# Side-chain swaps in a minibinder for citrate lyase acyl carrier protein

The starting design was a helical minibinder of 78 residues, set with its second, third and fifth helices against the citrate lyase acyl carrier protein of *Lactobacillus acidophilus*.

Target sequence: MEIKTTAVAGTLESSDIQIMISKGSDGIKIDLESEVKKAYGDQIEKVITETLKKYGLDNVNIKATDKGALDCVIKARTLAAAQRATETQDKPDLEVL

Starting binder: SKELKKLIKKTPLKLLAAFVYYLTWVQEGASPKQAEAIKKKLKKYVKNKVEKKLFDMVMENAEDSDFVKEFLKILKNR

Helix 2 formed the middle of the interface, laying Val20, Tyr21, Thr24 and Trp25 along the target helix that runs from Cys72 to Arg84. Helix 3 met the target's C-terminal stretch around Pro92 and Leu94, while helix 5 reached the target loops bearing Glu13 and Gly68.

All structures and binding effects here are a prediction model's estimates, not measurements. Each variant was built on the running best, initially the starting design.

## Variant 1: T24E

The binder's Thr24, in helix 2, hydrogen-bonded to target Arg77 and rested against Ala80. With glutamate there, computed binding held steady, and the swap was set aside.

Glu24 formed salt bridges with target Arg77 and Arg84 and reached Ala9 and the Gly10 backbone. However, the binder's Glu28 lost its hold on that same alanine and glycine, so the new acid probably just took over part of a neighbour's job.

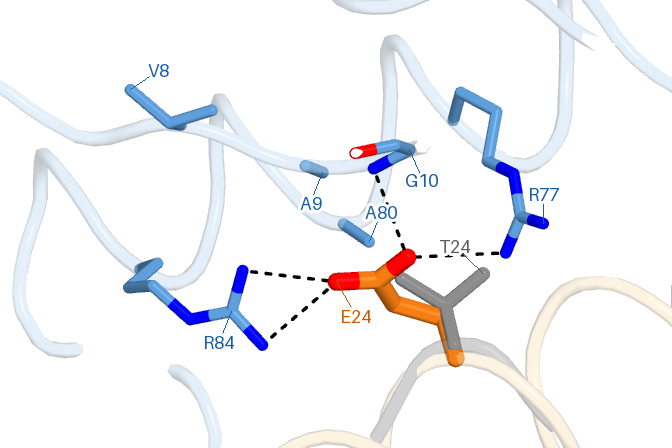
T24E, with the old side chain in gray, the new one in orange, and target residues including Gly10, Arg77 and Arg84 in blue. These views use one predicted model apiece and draw its polar contacts as dashes; the text follows the consensus of the predictions, so the two can differ.

## Variant 2: K14M+E28D

In helix 2, Lys14 paired with target Glu95, while Glu28 bridged target Arg77 and Arg84 and touched Ala9 and Gly10. Computed binding stayed about level, and neither swap was kept.

Met14 only grazed target Leu97, and the shorter Asp28 retained just target Arg84. The lost salt bridges apparently mattered little, as is common for charge pairs that compete with water.

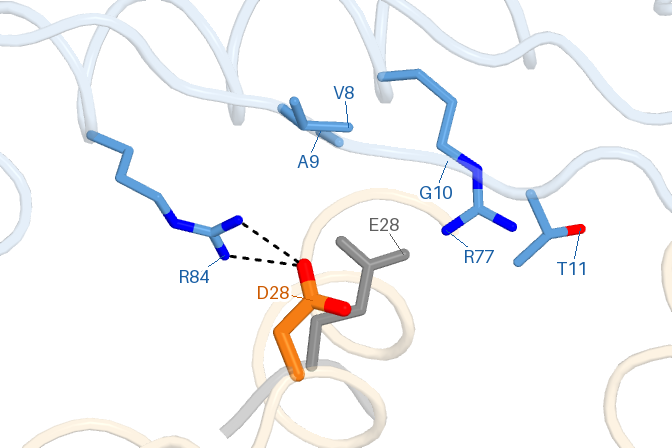
E28D beside target Ala9, Gly10, Arg77 and Arg84.

## Variant 3: W25D

Trp25 spread its ring from helix 2 across target Ala80, Gln83, Arg84 and Gln89. Aspartate sent computed binding down.

Asp25 offered only a salt bridge to target Arg84. The cost may have come from losing the ring's coverage, from placing a charge where it is hard to hydrate, or from both.

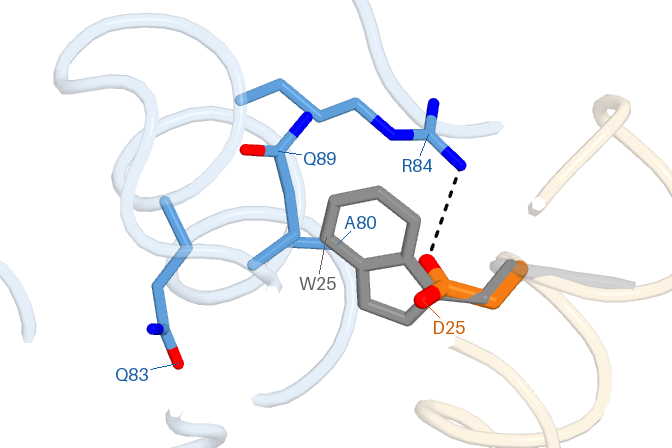
W25D with target Ala80, Gln83, Arg84 and Gln89.

## Variant 4: T24E+L75W

This variant changed the binder's Thr24, by target Arg77 and Ala80, and helix 5's Leu75, which leaned on target Cys72. Computed binding went down sharply.

Glu24 made the same contacts as before, Trp75 lay against target Leu70 and Cys72, and the binder's Glu28 lost its bridge to target Arg84. Since T24E alone was neutral, suspicion falls on tryptophan, by itself or in combination. Its bulk may have disturbed how the binder sat.

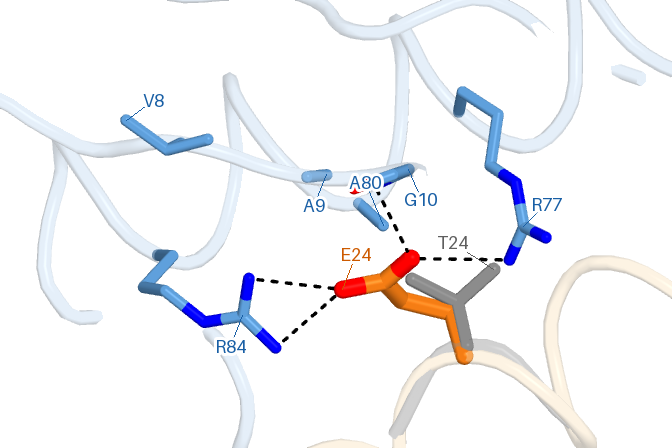
T24E among target Ala9, Gly10, Arg77, Ala80 and Arg84.

## Variant 5: I38Q

Ile38, in helix 3, sat against the ring of target Pro92. When it became glutamine, computed binding went down.

Gln38 still touched the proline and added a hydrogen bond to the target's Gln89 backbone, but helix 2 lost packing against target Val73, Arg77 and Ala9. A nonpolar side chain probably suits the proline better than an amide does.

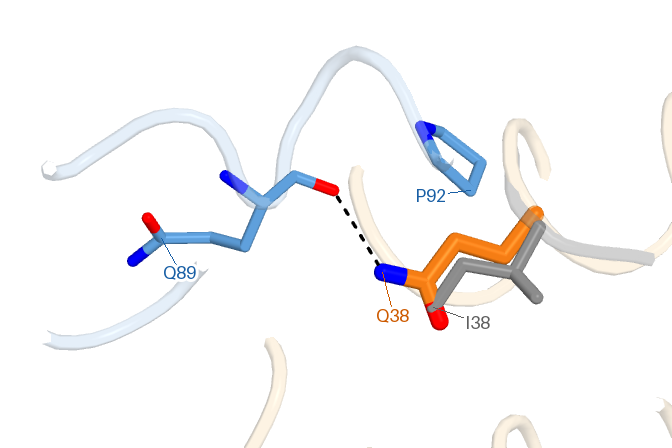
I38Q next to target Gln89 and Pro92.

## Variant 6: A18L

The small Ala18 of helix 2 only brushed target Leu97. Computed binding went down with leucine, leaving the starting design as the running best.

Leu18 reached target Leu94 and Leu97, while the binder's Ala17 lost contact with the latter. The branched side chain may have fitted awkwardly, displacing existing packing as it added its own.

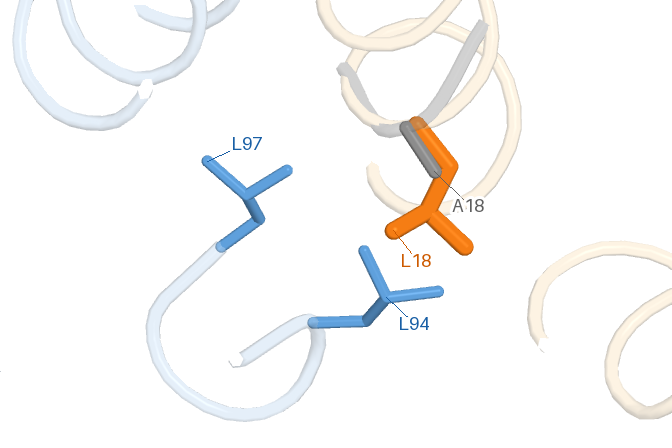
A18L facing target Leu94 and Leu97.

## Variant 7: A37K

Ala37, in helix 3, had no lasting contact with the target. Computed binding went up with lysine, and this variant became the running best.

Lys37 lay along target Asp90 and Pro92 and hydrogen-bonded to the Asp90 backbone, with nothing lost elsewhere. Lysine likely suits this loop because its carbon chain can cover the proline while its amine reaches a backbone oxygen.

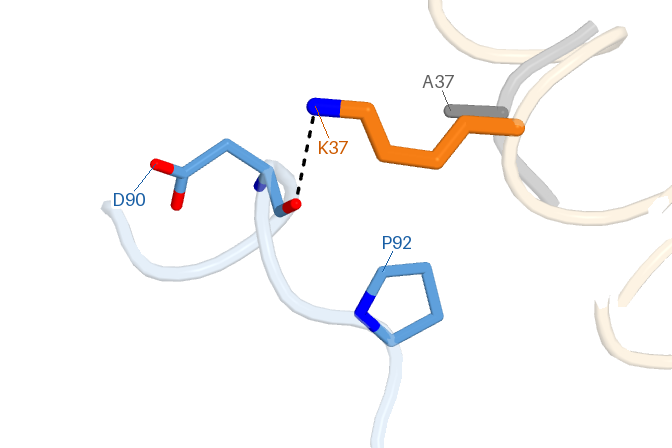
A37K alongside target Asp90 and Pro92.

## Variant 8: A18M+R78Q

The binder's Ala18 was just within reach of target Leu97, and its terminal Arg78 had no regular partner on the target. Together, the swaps nudged computed binding up, and both were carried forward.

Met18 settled against target Leu94 and Leu97 without dislodging the binder's Ala17, while Gln78 stayed unengaged. Flexible, unbranched methionine may fit where leucine did not, though neither swap was tested alone.

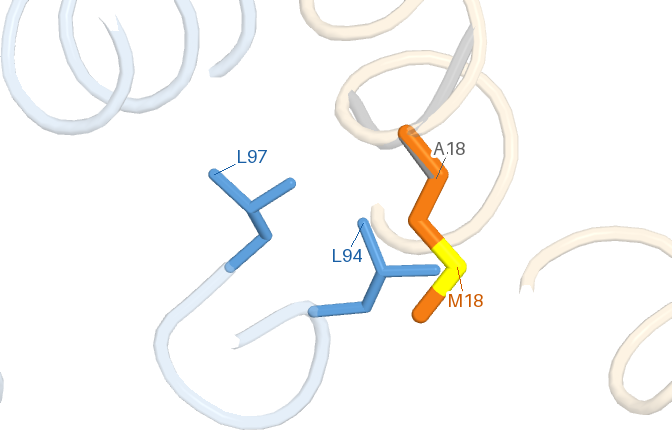
A18M with target Leu94 and Leu97.

## Variant 9: M18Y+L72R

The binder's Met18 touched target Leu94 and Leu97, and Leu72 of helix 5 touched target Asp16 and Val73. Computed binding went down steeply, and the pair was dropped.

Tyr18 met the same leucines, but the binder's Ala17 and Tyr21 lost target Leu97 and Ala80, respectively. Arg72 gained salt bridges to target Glu13 and Asp16 yet came close to the positive Arg77. Crowding by the ring, charge repulsion or both could be responsible.

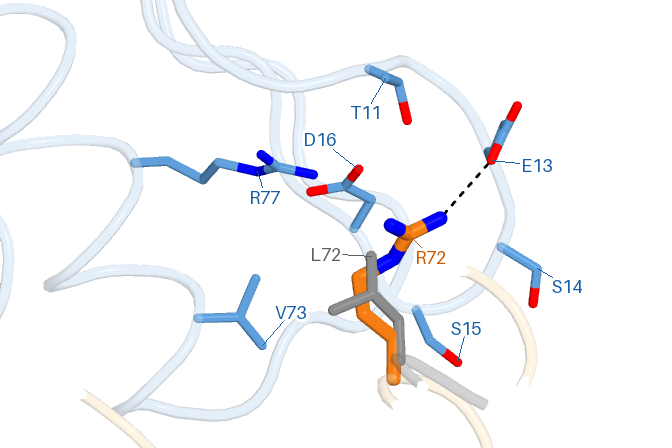
L72R amid target Glu13, Ser15, Asp16, Val73 and Arg77.

## Variant 10: Q34N

Gln34, in helix 3, lay against target Gln89 and hydrogen-bonded to its backbone. Shortening it left computed binding essentially unchanged, so the running best stood.

Asn34 kept the packing without the hydrogen bond, and the binder's Glu28 lost its bridges to target Arg77 and Arg84. These polar links seemed dispensable.

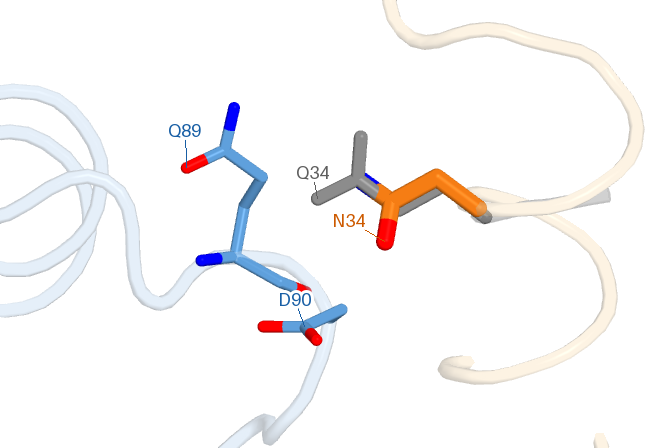
Q34N near target Gln89 and Asp90.

## Variant 11: W25N+Y45N

The binder's Trp25 covered target Ala80, Arg84 and Gln89. Tyr45, in helix 3, rested on target Leu94 and hydrogen-bonded to Glu95. Computed binding hardly moved, and the swaps were not adopted.

Asn25 merely skimmed target Ala80, and Asn45 left the interface. The binder's Gln34 traded target Gln89 for a hydrogen bond to Asp90. The contacts do not explain why losing both rings was tolerated, but the result hints that aspartate's charge was the trouble in W25D.

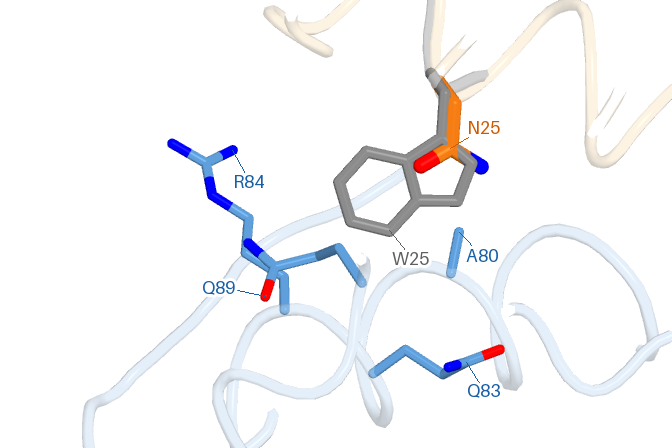
W25N beside target Ala80, Gln83, Arg84 and Gln89.

## Variant 12: Q34L

The binder's Gln34, still hydrogen-bonded to the backbone of target Gln89, was changed to leucine. Computed binding went up slightly, giving a new running best.

Leu34 stayed against target Gln89 without that bond, and the binder's Glu28 lost its bridge to target Arg77. As asparagine had been neutral here, the small gain may reflect better nonpolar packing.

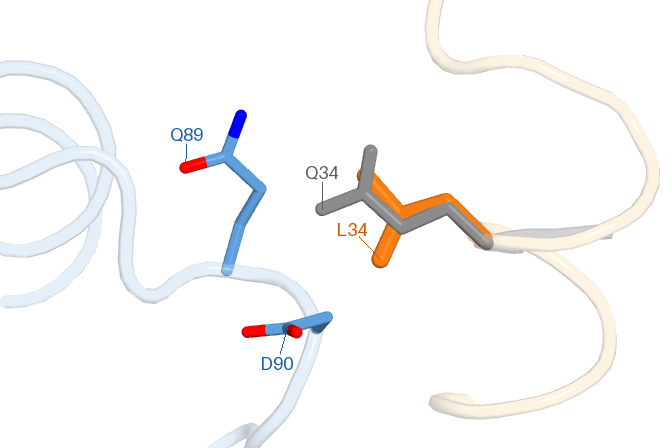
Q34L near target Gln89 and Asp90.

## Variant 13: L13W+L72H

Leu13 of helix 2 made glancing contact with target Leu70 and Cys72, while the binder's Leu72 sat on target Asp16 and Val73. There was no real change in computed binding, and both leucines stayed.

Trp13 engaged its neighbours more fully, and His72 kept target Val73 while hydrogen-bonding to Arg77. Losses elsewhere, including the salt bridge from binder Lys69 to target Glu13, may have offset these gains.

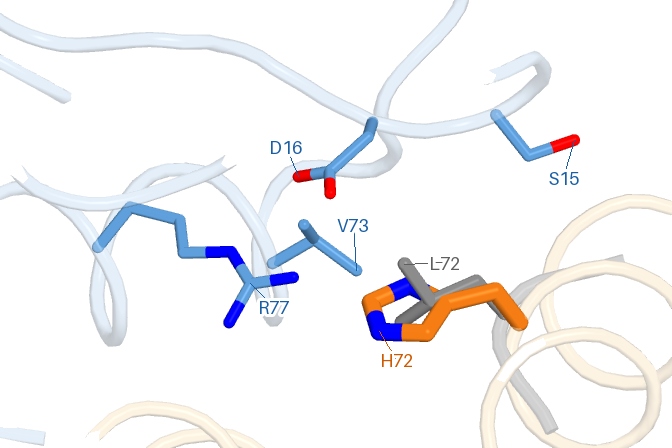
L72H with target Ser15, Asp16, Val73 and Arg77.

## Variant 14: K41T

Lys41, in helix 3, touched target Pro92 and hydrogen-bonded to its backbone. Computed binding was much the same with threonine, which was not kept.

Thr41 leaned on target Leu94 instead, plausibly exchanging one modest interaction for another.

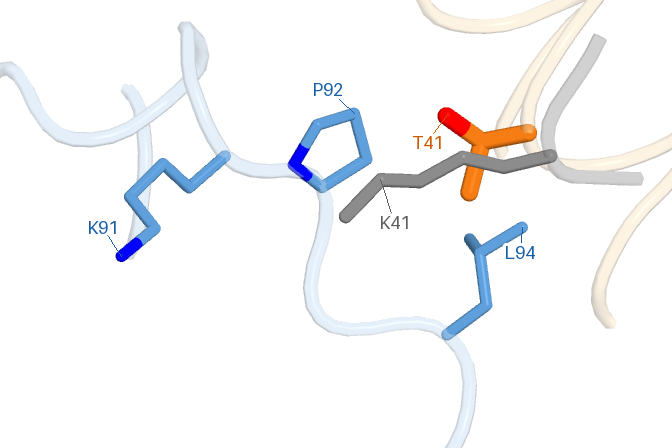
K41T by target Lys91, Pro92 and Leu94.

## Variant 15: L42I

Leu42, also in helix 3, scarcely reached target Leu94. Isoleucine left computed binding flat and the running best in place.

Ile42 made firmer contact with that leucine. Elsewhere, binder Gln27 gained a hydrogen bond to target Arg77, while binder Leu75 lost target Cys72. Such small shifts probably cancelled out.

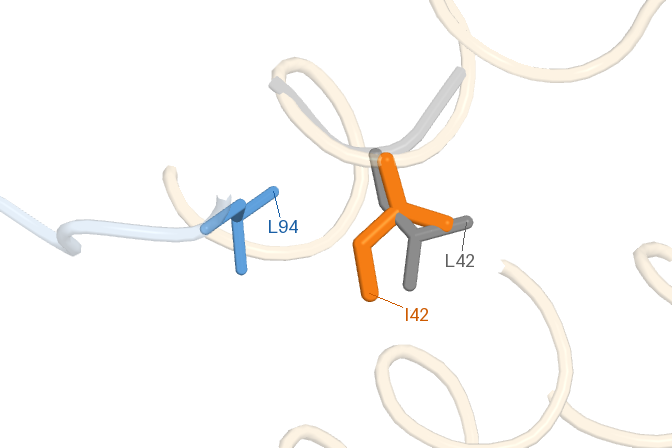
L42I next to target Leu94.

## The final design

The overall best was variant 12, carrying A18M+Q34L+A37K+R78Q. Its computed binding was far above that of the start, and its interface was predicted with confidence.

Final binder: SKELKKLIKKTPLKLLAMFVYYLTWVQEGASPKLAEKIKKKLKKYVKNKVEKKLFDMVMENAEDSDFVKEFLKILKNQ

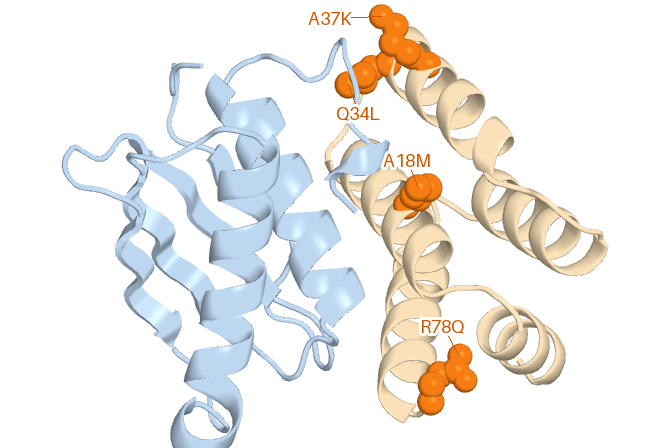
The final complex, with the target in pale blue, the binder in pale orange and the changed side chains as orange spheres.

## What this target wants from a binder

The predictions favor a largely nonpolar core on helix 2, with Ala17, Val20 and Tyr21 against target residues including Cys72, Val73, Ala80 and Leu97. Those binder positions were never varied, so their importance is inferred from contacts. Beside them, position 18 appears to suit flexible methionine, although it arrived together with R78Q.

On helix 3, the predictions favor covering the target loop from Gln89 to Pro92, with lysine at 37, nonpolar isoleucine at 38 and, more mildly, leucine at 34. Binder positions 24 and 28 accepted the polar or acidic side chains tried opposite the target's arginines, and 41, 42 and 45 also tolerated change. On helix 5, nothing tried improved on leucine at 72 and 75.

The predictions disfavor aspartate at binder position 25, glutamine at 38, leucine at 18, the M18Y+L72R pair and probably tryptophan at 75. Several of these added a salt bridge or hydrogen bond and still lowered computed binding, so new contacts look most useful when they leave the existing packing intact.